# Designing an antibody against a LexA DNA-binding domain protein

The target is a bacterial protein annotated as containing a LexA repressor DNA-binding domain, and the sequence used may be only one domain of it.

Target sequence: MNLSAAQNDALKWLRERGGDGCFDNNGIVLAGGETAPIMRATWNALRDLGLIEFYNPRPDRKGRGRIRIAQSQAAGV

The binder is an antibody Fv. Its residues are labelled heavy-chain or light-chain and numbered sequentially along each chain.

Starting design: VH: EVQLVESGGGLVQPGGSLRLSCAASGFTISDGNMHWVRKAPGKGLEWVARIFISEGKTRYADSVKGRFTISADTSKNTAYLQMNSLRAEDTAVYYCSRIKWENNEWTSYWGQGTLVTVSS VL: DIQMTQSPSSLSASVGDRVTITCRASQDVDDEVAWYQEKPGKAPKLLIYSADNLKSGVPSRFSGSRSGTDFTLTISSLQPEDFATYYCQQQYSKVFTFGQGTKVEIK

Here is the predicted structure of the unmutated complex.
Amino acid sequence: MNLSAAQNDALKWLRERGGDGCFDNNGIVLAGGETAPIMRATWNALRDLGLIEFYNPRPDRKGRGRIRIAQSQAAGV
Amino acid sequence: EVQLVESGGGLVQPGGSLRLSCAASGFTISDGNMHWVRKAPGKGLEWVARIFISEGKTRYADSVKGRFTISADTSKNTAYLQMNSLRAEDTAVYYCSRIKWENNEWTSYWGQGTLVTVSS
Amino acid sequence: DIQMTQSPSSLSASVGDRVTITCRASQDVDDEVAWYQEKPGKAPKLLIYSADNLKSGVPSRFSGSRSGTDFTLTISSLQPEDFATYYCQQQYSKVFTFGQGTKVEIK
């Protein structure tokens, strides 16, 4: 799978901070006490590729909640 | 198997210096984080410092800022805590710790701890 | 820095009791709170991450919850092996902070 530089940077950024984070009120990813310098479109593309997941949605944040690095389901099933 | 092993603790006089090491095995530290946490006698846990190793980005608790430096050497797969201007209140067991998303959950790895005693 | 005010500082309870430990954050930390168990001579053990996610291998009698800036660790039926000190930790700000700890003693 060939990822863009921005997509690789986003995965590396999140992985380095523990692979799990949340969306703040502005829709910016926060992990490890830091806000990500990563555009929302990049996170959306990674989700569409199945490489990250959005979960625990919160209605007061436009359905946003948390974000995590996806675990492969195909290898285990 | 993931292991973290701290070393470098010992007895040191106030004003002295000591360097702690956290040797990692079972994974490569270069794309990750490392934290130092301490527990002083009769006190609770205190977070001390962390590094995001790829970026070299560091943060420190106010109690140690300016005196302690966290670093990593990826070629040795080891993180460090350089402790300068040591005080009696720095006496504690020091743990290194790493946070990783693994097997669809958050995992926290810890070493066994190394004792630092700052005493005249 | 974000303060985590943990209560009680200690408690004594019987086997089978429901135990509740609380932490209040001094400002919003979203759900970026972990709970740790510490036993003498051993490194801390992660029980709960992201406020309410139980770590695999941790007994189901442990649970976590959040209400605003108030966080709770509950042990639904205390067991003898649960004698330990418990800490909350916020991971929201650039400087992580622990609560002061709650020592749980079995009576």

The site on the target combines a helix carrying Lys12, Glu16 and Arg17, loops at Gly18–Gly19 and Gly32–Glu34, and a neighbouring surface with Asp20, Cys22, Arg58 and Arg66. At the start, the heavy chain faces the helix and the light chain reaches toward Arg58 and Arg66. Nothing here is measured experimentally: all structures and binding effects are computational predictions.

## 1. Light-chain K94F

What's the likely effect of light-chain K94F?

Result: Likely a large loss in binding. Light-chain Lys94, in CDR-L3, only grazes the target's Gly33, yet with phenylalanine there the complex cannot be modelled reliably. So faint a contact does not explain the loss. The starting design remains the best design so far.

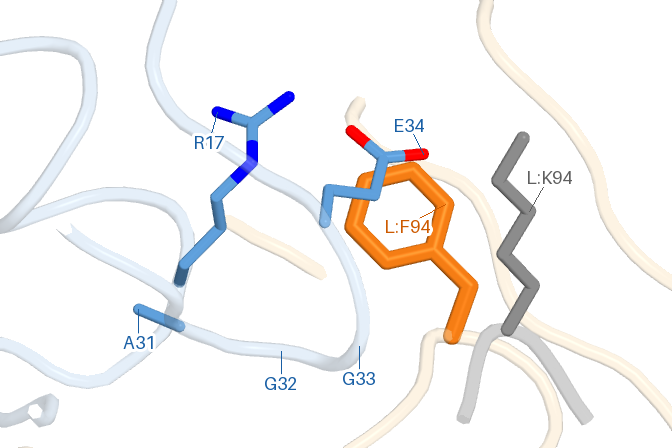
Light-chain K94F is laid onto the earlier pose, with the old side chain gray, the new one orange, and target residues Arg17 and Ala31–Glu34 blue. Only one of the repeated predictions is pictured each time, with dashes for its possible hydrogen bonds; some don't hold up in repeat predictions, and the text doesn't count them.

## 2. Heavy-chain N103Y

Is the heavy-chain N103Y mutant predicted to bind more tightly than the best design so far?

Result: No, about as tightly. Heavy-chain Asn103, in CDR-H3, brushes the target's Gln71, while the tyrosine hydrogen-bonds to it through its own backbone. Heavy-chain Trp106 also gains a hydrogen bond to target Asp20. New bonds need not help, since polar groups give up water to form them. The mutation is not kept.

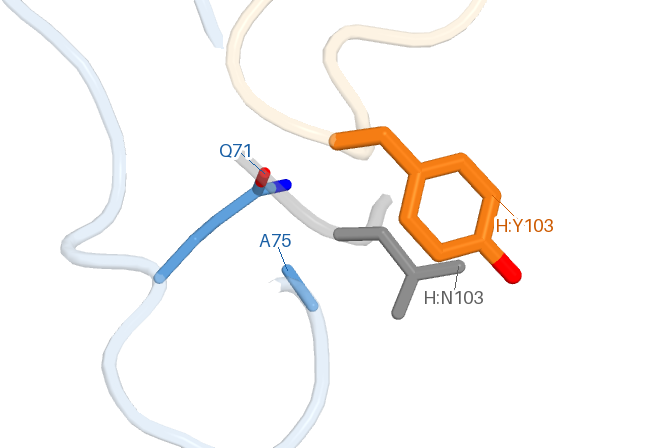
Heavy-chain N103Y is shown with target Gln71 and Ala75.

## 3. Heavy-chain S54A and light-chain F96A

What are heavy-chain S54A and light-chain F96A together likely to do to binding?

Result: Likely nothing much. In CDR-H2, alanine loses the serine's hydrogen bond to target Lys12, but keeps the backbone bond to target Glu16 and rests against that residue. In CDR-L3, removing the phenylalanine ring ends its contact with target Gly32. Neither side chain seems essential here, although their effects could offset each other. Both mutations are dropped.

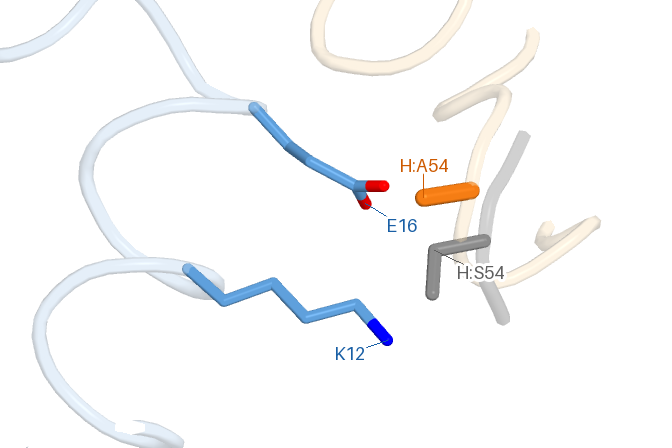
Heavy-chain S54A is shown with target Lys12 and Glu16.

## 4. Heavy-chain E55D

If we make heavy-chain E55D, do we lose predicted affinity?

Result: No, the prediction is a large gain. Heavy-chain Glu55, in CDR-H2, forms a salt bridge with target Arg17 but also lies near the target's acidic Glu16 and Glu34. Aspartate, one methylene shorter, keeps the bridge without approaching those like charges, which probably relieves repulsion.

Salt bridges also appear from heavy-chain Asp31 to target Lys12 and from heavy-chain Arg59 to target Glu34, while light-chain Asp31 loses its bridge to target Arg66. This mutant becomes the best design so far.

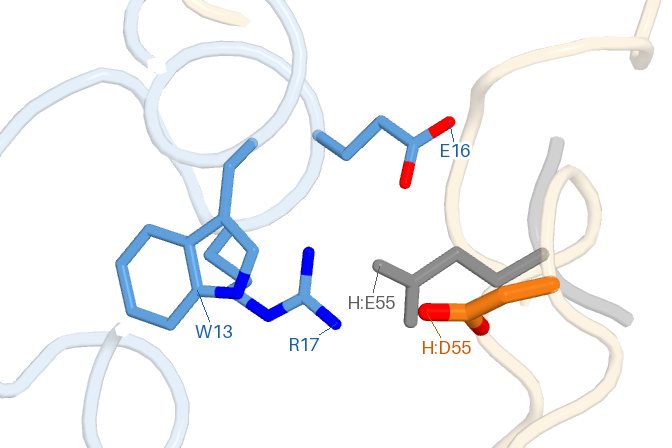
Heavy-chain E55D is shown with target Trp13, Glu16 and Arg17.

## 5. Heavy-chain I99L

May I ask whether heavy-chain I99L is expected to reduce the binder's hold on the target?

Result: Yes, the predicted hold is reduced. Either side chain at this CDR-H3 position makes only marginal contact with target Gly18. Elsewhere, hydrogen bonds rearrange, heavy-chain Asp31 loses its bridge to target Lys12, and heavy-chain Trp101 trades packing for a backbone bond at target Gly18. Isoleucine's branching close to the backbone may help set the loop's shape, and it stays.

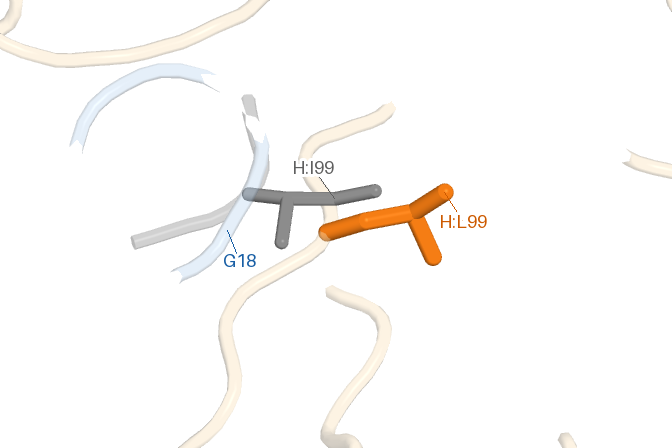
Heavy-chain I99L is shown with target Gly18.

## 6. Heavy-chain D31E

Consider heavy-chain D31E. Does it raise, lower or preserve predicted binding?

Result: It preserves it. Either acid at this CDR-H1 position lies against target Lys12 and forms a salt bridge with it. Glutamate also avoids the aspartate's closeness to target Glu16, but easing that like-charge pairing brings no evident benefit. Aspartate stays.

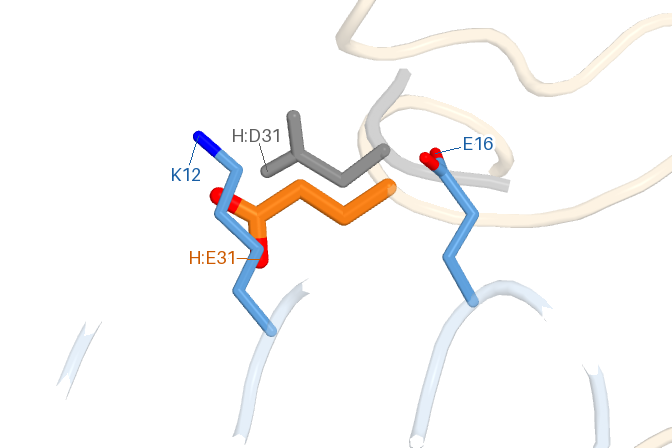
Heavy-chain D31E is shown with target Lys12 and Glu16.

## 7. Heavy-chain G32L and light-chain S93K

What's the likely effect of heavy-chain G32L with light-chain S93K?

Result: Likely a large loss in binding. The CDR-H1 leucine, like the glycine, only skims target Glu16. The CDR-L3 lysine brushes target Leu30 as well as Gly33, which the serine already reached. Some hydrogen bonds form elsewhere, but heavy-chain Asp31 loses its bridge to target Lys12, and heavy-chain Trp101 its packing against target Gly18 and Ile69. Replacing glycine may strain the loop, or the added charge may fit poorly; this mutant cannot separate the two. Neither is kept.

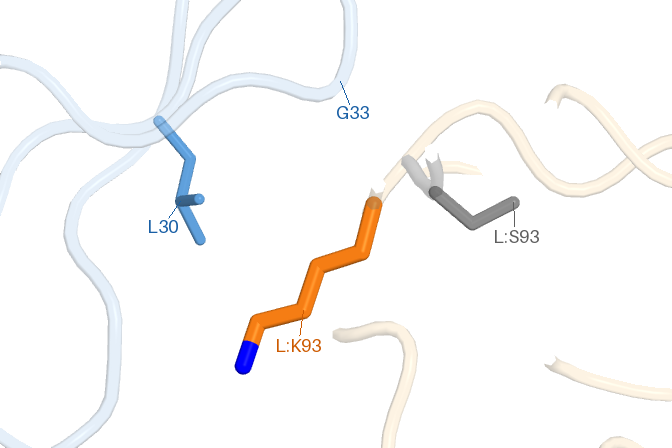
Light-chain S93K is shown with target Leu30 and Gly33.

## 8. Heavy-chain N104H

Is the heavy-chain N104H mutant predicted to bind more tightly than the best design so far?

Result: No, about as tightly. Asparagine and histidine both lean against target Gln71 from CDR-H3, suggesting that either medium-sized polar side chain will serve. Asparagine stays.

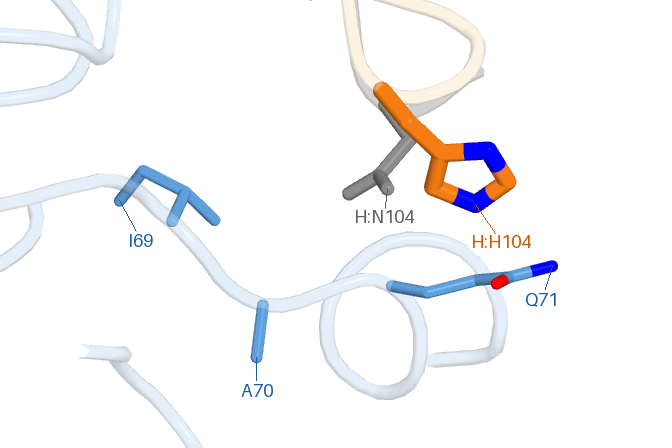
Heavy-chain N104H is shown with target Ile69, Ala70 and Gln71.

## 9. Light-chain K94L

What's light-chain K94L likely to do to binding?

Result: Likely diminish it greatly. Light-chain Lys94 lightly touches target Gly33 and Glu34, and with leucine, as with phenylalanine, no dependable binding arrangement emerges. Both substitutes are hydrophobic, so positive charge near target Glu34 may matter, or lysine may support CDR-L3 itself. The contacts leave this open, and lysine stays.

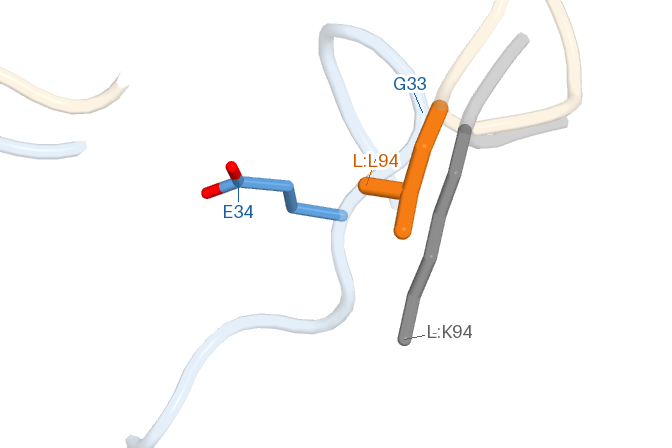
Light-chain K94L is shown with target Gly33 and Glu34.

## 10. Heavy-chain F52N and light-chain Q91N

If we make heavy-chain F52N and light-chain Q91N, do we lose predicted affinity?

Result: Yes, predicted affinity falls sharply. Heavy-chain Phe52, in CDR-H2, covers target Arg17, Gly32 and Glu34, while light-chain Gln91, in CDR-L3, bonds backbone to backbone with target Gly33. With both shortened to asparagine, the binder's placement becomes uncertain. Losing the ring is a plausible cause, but the pair does not isolate it. Both are discarded.

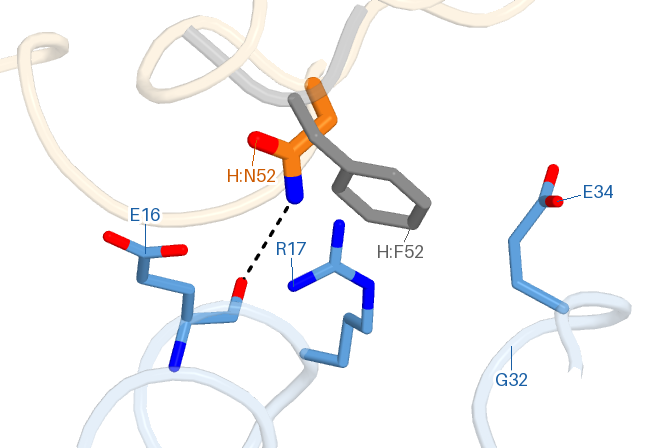
Heavy-chain F52N is shown with target Glu16, Arg17, Gly32 and Glu34.

## 11. Heavy-chain F52Y

If you don't mind my asking, is heavy-chain F52Y expected to loosen the binder's hold?

Result: No, the predicted hold becomes firmer. Tyrosine keeps the ring's contacts with target Arg17, Gly32 and Glu34, extends them to Glu16, and adds a hydrogen bond to the backbone of target Gly32. Glycine leaves its backbone accessible, so the hydroxyl probably finds a partner without sacrificing packing. This mutant becomes the best design so far.

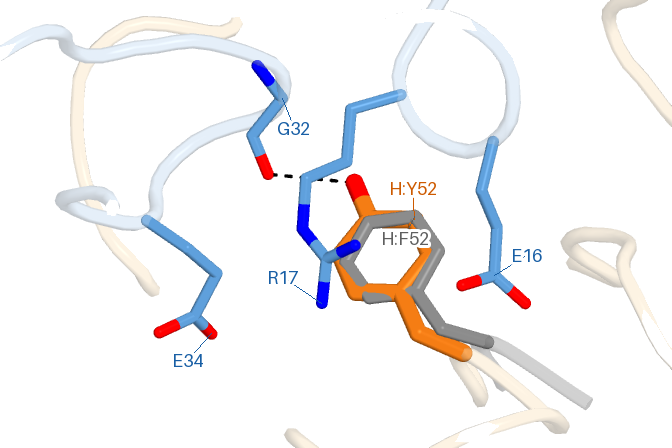
Heavy-chain F52Y is shown with target Glu16, Arg17, Gly32 and Glu34.

## 12. Light-chain Q91L

Consider light-chain Q91L. Does it raise, lower or preserve predicted binding?

Result: It preserves it. The hydrogen bond to target Gly33 joins backbone to backbone, so leucine makes it just as glutamine does. The side-chain amide appears dispensable, but with no gain the mutation is not kept.

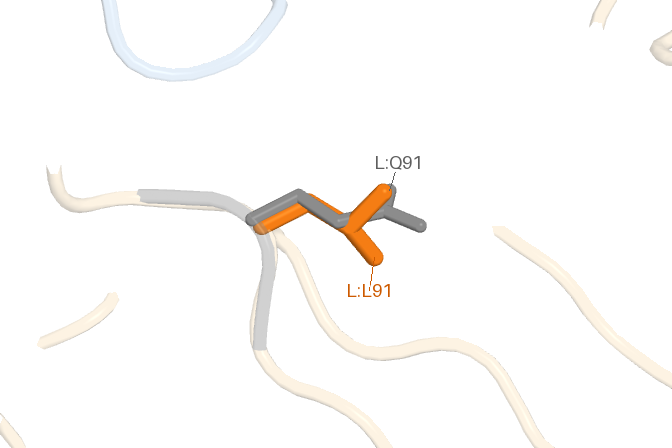
Light-chain Q91L is shown with no target residue close enough to draw.

## 13. Heavy-chain W106R and light-chain D31Y

What's the likely effect of heavy-chain W106R with light-chain D31Y?

Result: Likely a gain in binding. In CDR-H3, arginine retains the tryptophan's packing and hydrogen bond at target Gly18 and also bonds to the backbone of target Asp20. In CDR-L1, the aspartate merely lay against target Arg66, whereas tyrosine spreads across Pro57, Arg58 and Arg66.

Arginine is a good donor to backbone carbonyls, and aromatic rings sit well against proline and arginine, so either mutation could be responsible. Although some CDR-H2 contacts with target Glu16 and Glu34 lapse, this double mutant becomes the best design so far.

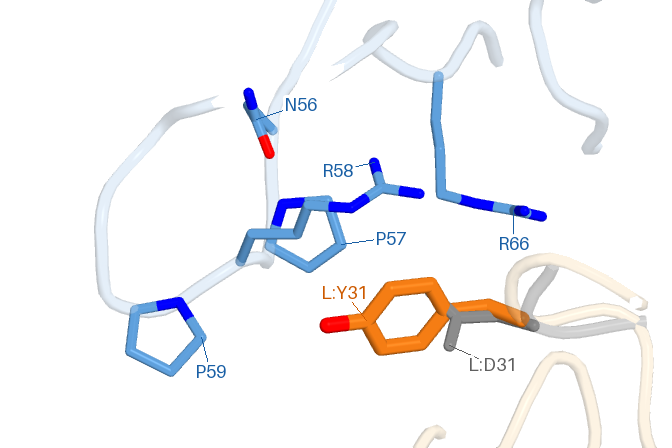
Light-chain D31Y is shown with target Asn56, Pro57, Arg58, Pro59 and Arg66.

## 14. Heavy-chain S54T

Is the heavy-chain S54T mutant predicted to bind more tightly than the best design so far?

Result: No, about as tightly. Threonine keeps the serine's hydrogen bond to target Glu16 and adds contact with target Lys12. Together with the earlier alanine double mutant, this suggests that various small residues fit here. Serine stays.

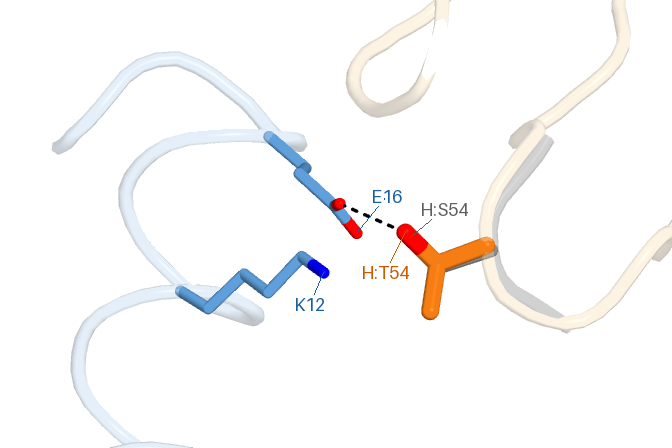
Heavy-chain S54T is shown with target Lys12 and Glu16.

## 15. Heavy-chain Y52N

What's heavy-chain Y52N likely to do to binding?

Result: Likely diminish it. Asparagine hydrogen-bonds to target Glu34 but gives up the ring's packing across target Arg17, Gly32 and Glu34, along with the bond to that glycine's backbone. New salt bridges, from heavy-chain Asp31 to target Arg17 and heavy-chain Arg98 to target Glu16, do not compensate. This patch seems to need a broad aromatic surface, and tyrosine stays.

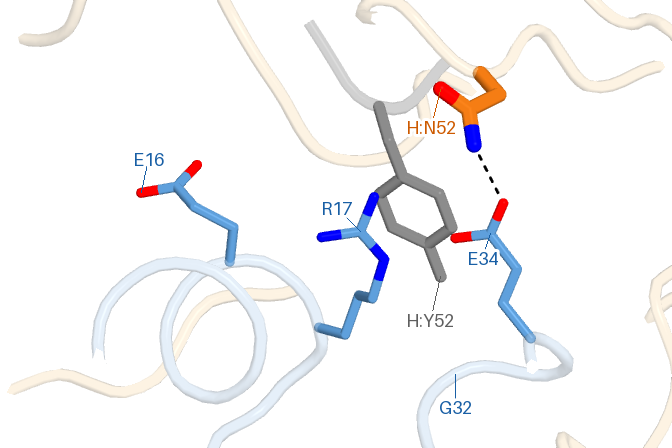
Heavy-chain Y52N is shown with target Glu16, Arg17, Gly32 and Glu34.

## 16. Light-chain S93D

If we make light-chain S93D, do we lose predicted affinity?

Result: No, predicted affinity is kept. Aspartate, like serine, only grazes target Gly33, and its charge finds no partner on the target. The mutation is not adopted.

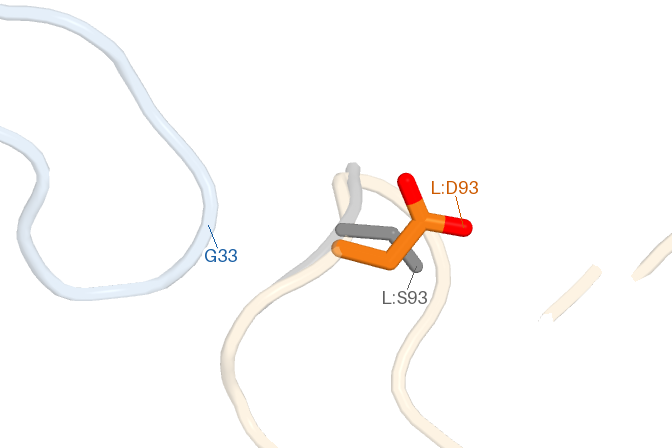
Light-chain S93D is shown with target Gly33.

## 17. Light-chain S93T

Might I ask whether light-chain S93T is expected to reduce the binder's hold?

Result: No, the predicted hold is essentially unaffected. Threonine makes the same faint contact with target Gly33, while heavy-chain Asn104 picks up packing against target Ser72. Small polar residues seem interchangeable here, though that leaves the earlier lysine unresolved. Serine stays.

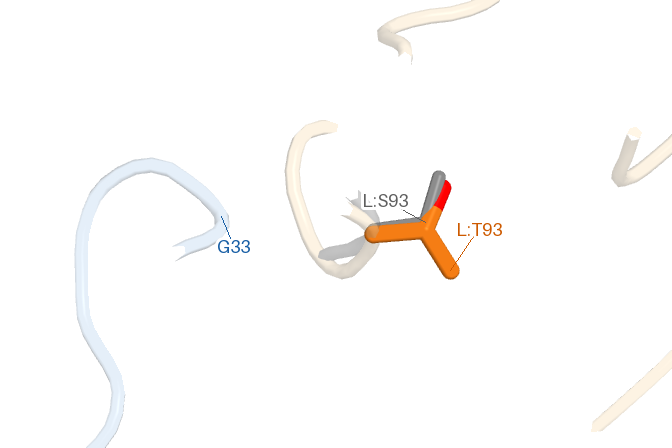
Light-chain S93T is shown with target Gly33.

## 18. Heavy-chain W101V and R106V

Consider heavy-chain W101V with heavy-chain R106V. Does the pair raise, lower or preserve predicted binding?

Result: It preserves it, although the binder shifts position. Heavy-chain Trp101 lies against target Gly18, Gly19 and Ile69; its replacement bonds backbone to backbone with Gly18 and contacts Gly19, Asp20 and Gln71. The other valine rests against target Asp20 without the arginine's hydrogen bonds.

CDR-H2 gains backbone bonds to target Glu16, while heavy-chain Arg59 loses its bridge to target Glu34. Resettling may compensate for the smaller CDR-H3 side chains. Neither mutation is kept.

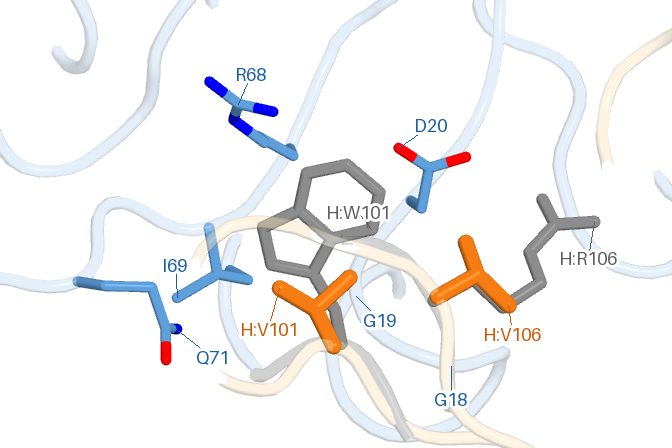
Heavy-chain W101V and R106V are shown, the old binder laid onto the new pose, with target Gly18–Asp20, Arg68, Ile69 and Gln71.

## The best design overall

The best design carries heavy-chain F52Y, E55D and W106R and light-chain D31Y. It is predicted to bind far better than the start, with a confidently modelled interface.

Final design: VH: EVQLVESGGGLVQPGGSLRLSCAASGFTISDGNMHWVRKAPGKGLEWVARIYISDGKTRYADSVKGRFTISADTSKNTAYLQMNSLRAEDTAVYYCSRIKWENNERTSYWGQGTLVTVSS VL: DIQMTQSPSSLSASVGDRVTITCRASQDVDYEVAWYQEKPGKAPKLLIYSADNLKSGVPSRFSGSRSGTDFTLTISSLQPEDFATYYCQQQYSKVFTFGQGTKVEIK

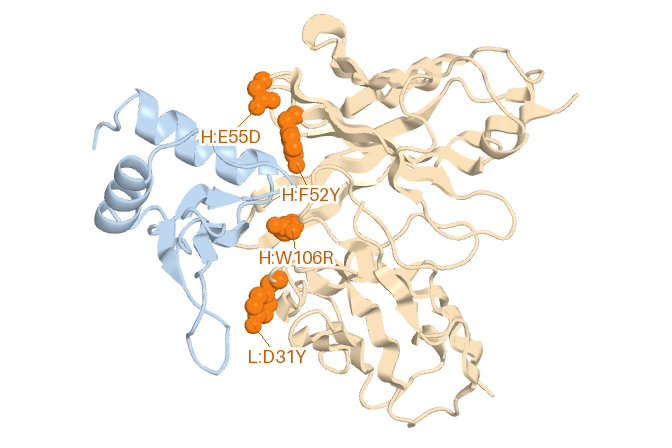
The whole final complex is shown with the target pale blue, the binder pale orange, and side chains that differ from the start as orange spheres.

## What this target wants from a binder

The clearest predicted preferences lie in CDR-H2. Heavy-chain position 52 favors an aromatic ring, ideally tyrosine, over target Arg17, Gly32 and Glu34. Heavy-chain position 55 favors a short acid that pairs with target Arg17 while staying clear of Glu16 and Glu34. In the final model, heavy-chain Arg50, Lys57 and Arg59 supply positive charge around target Glu34, and light-chain Asp30 and Glu32 meet the target's Arg58–Arg66 patch, though none of these is tested by mutation.

The predictions favor light-chain Tyr31 and heavy-chain Arg106 as a pair, although CDR-H3 tolerates valines together at 101 and 106. Conservative changes make little difference at heavy-chain 31, 54 and 104 or light-chain 93.

They argue against asparagine at heavy-chain 52, leucine at heavy-chain 99, heavy-chain G32L combined with light-chain S93K, and above all hydrophobic replacements for light-chain Lys94. A residue that scarcely meets the target can still matter greatly to predicted binding.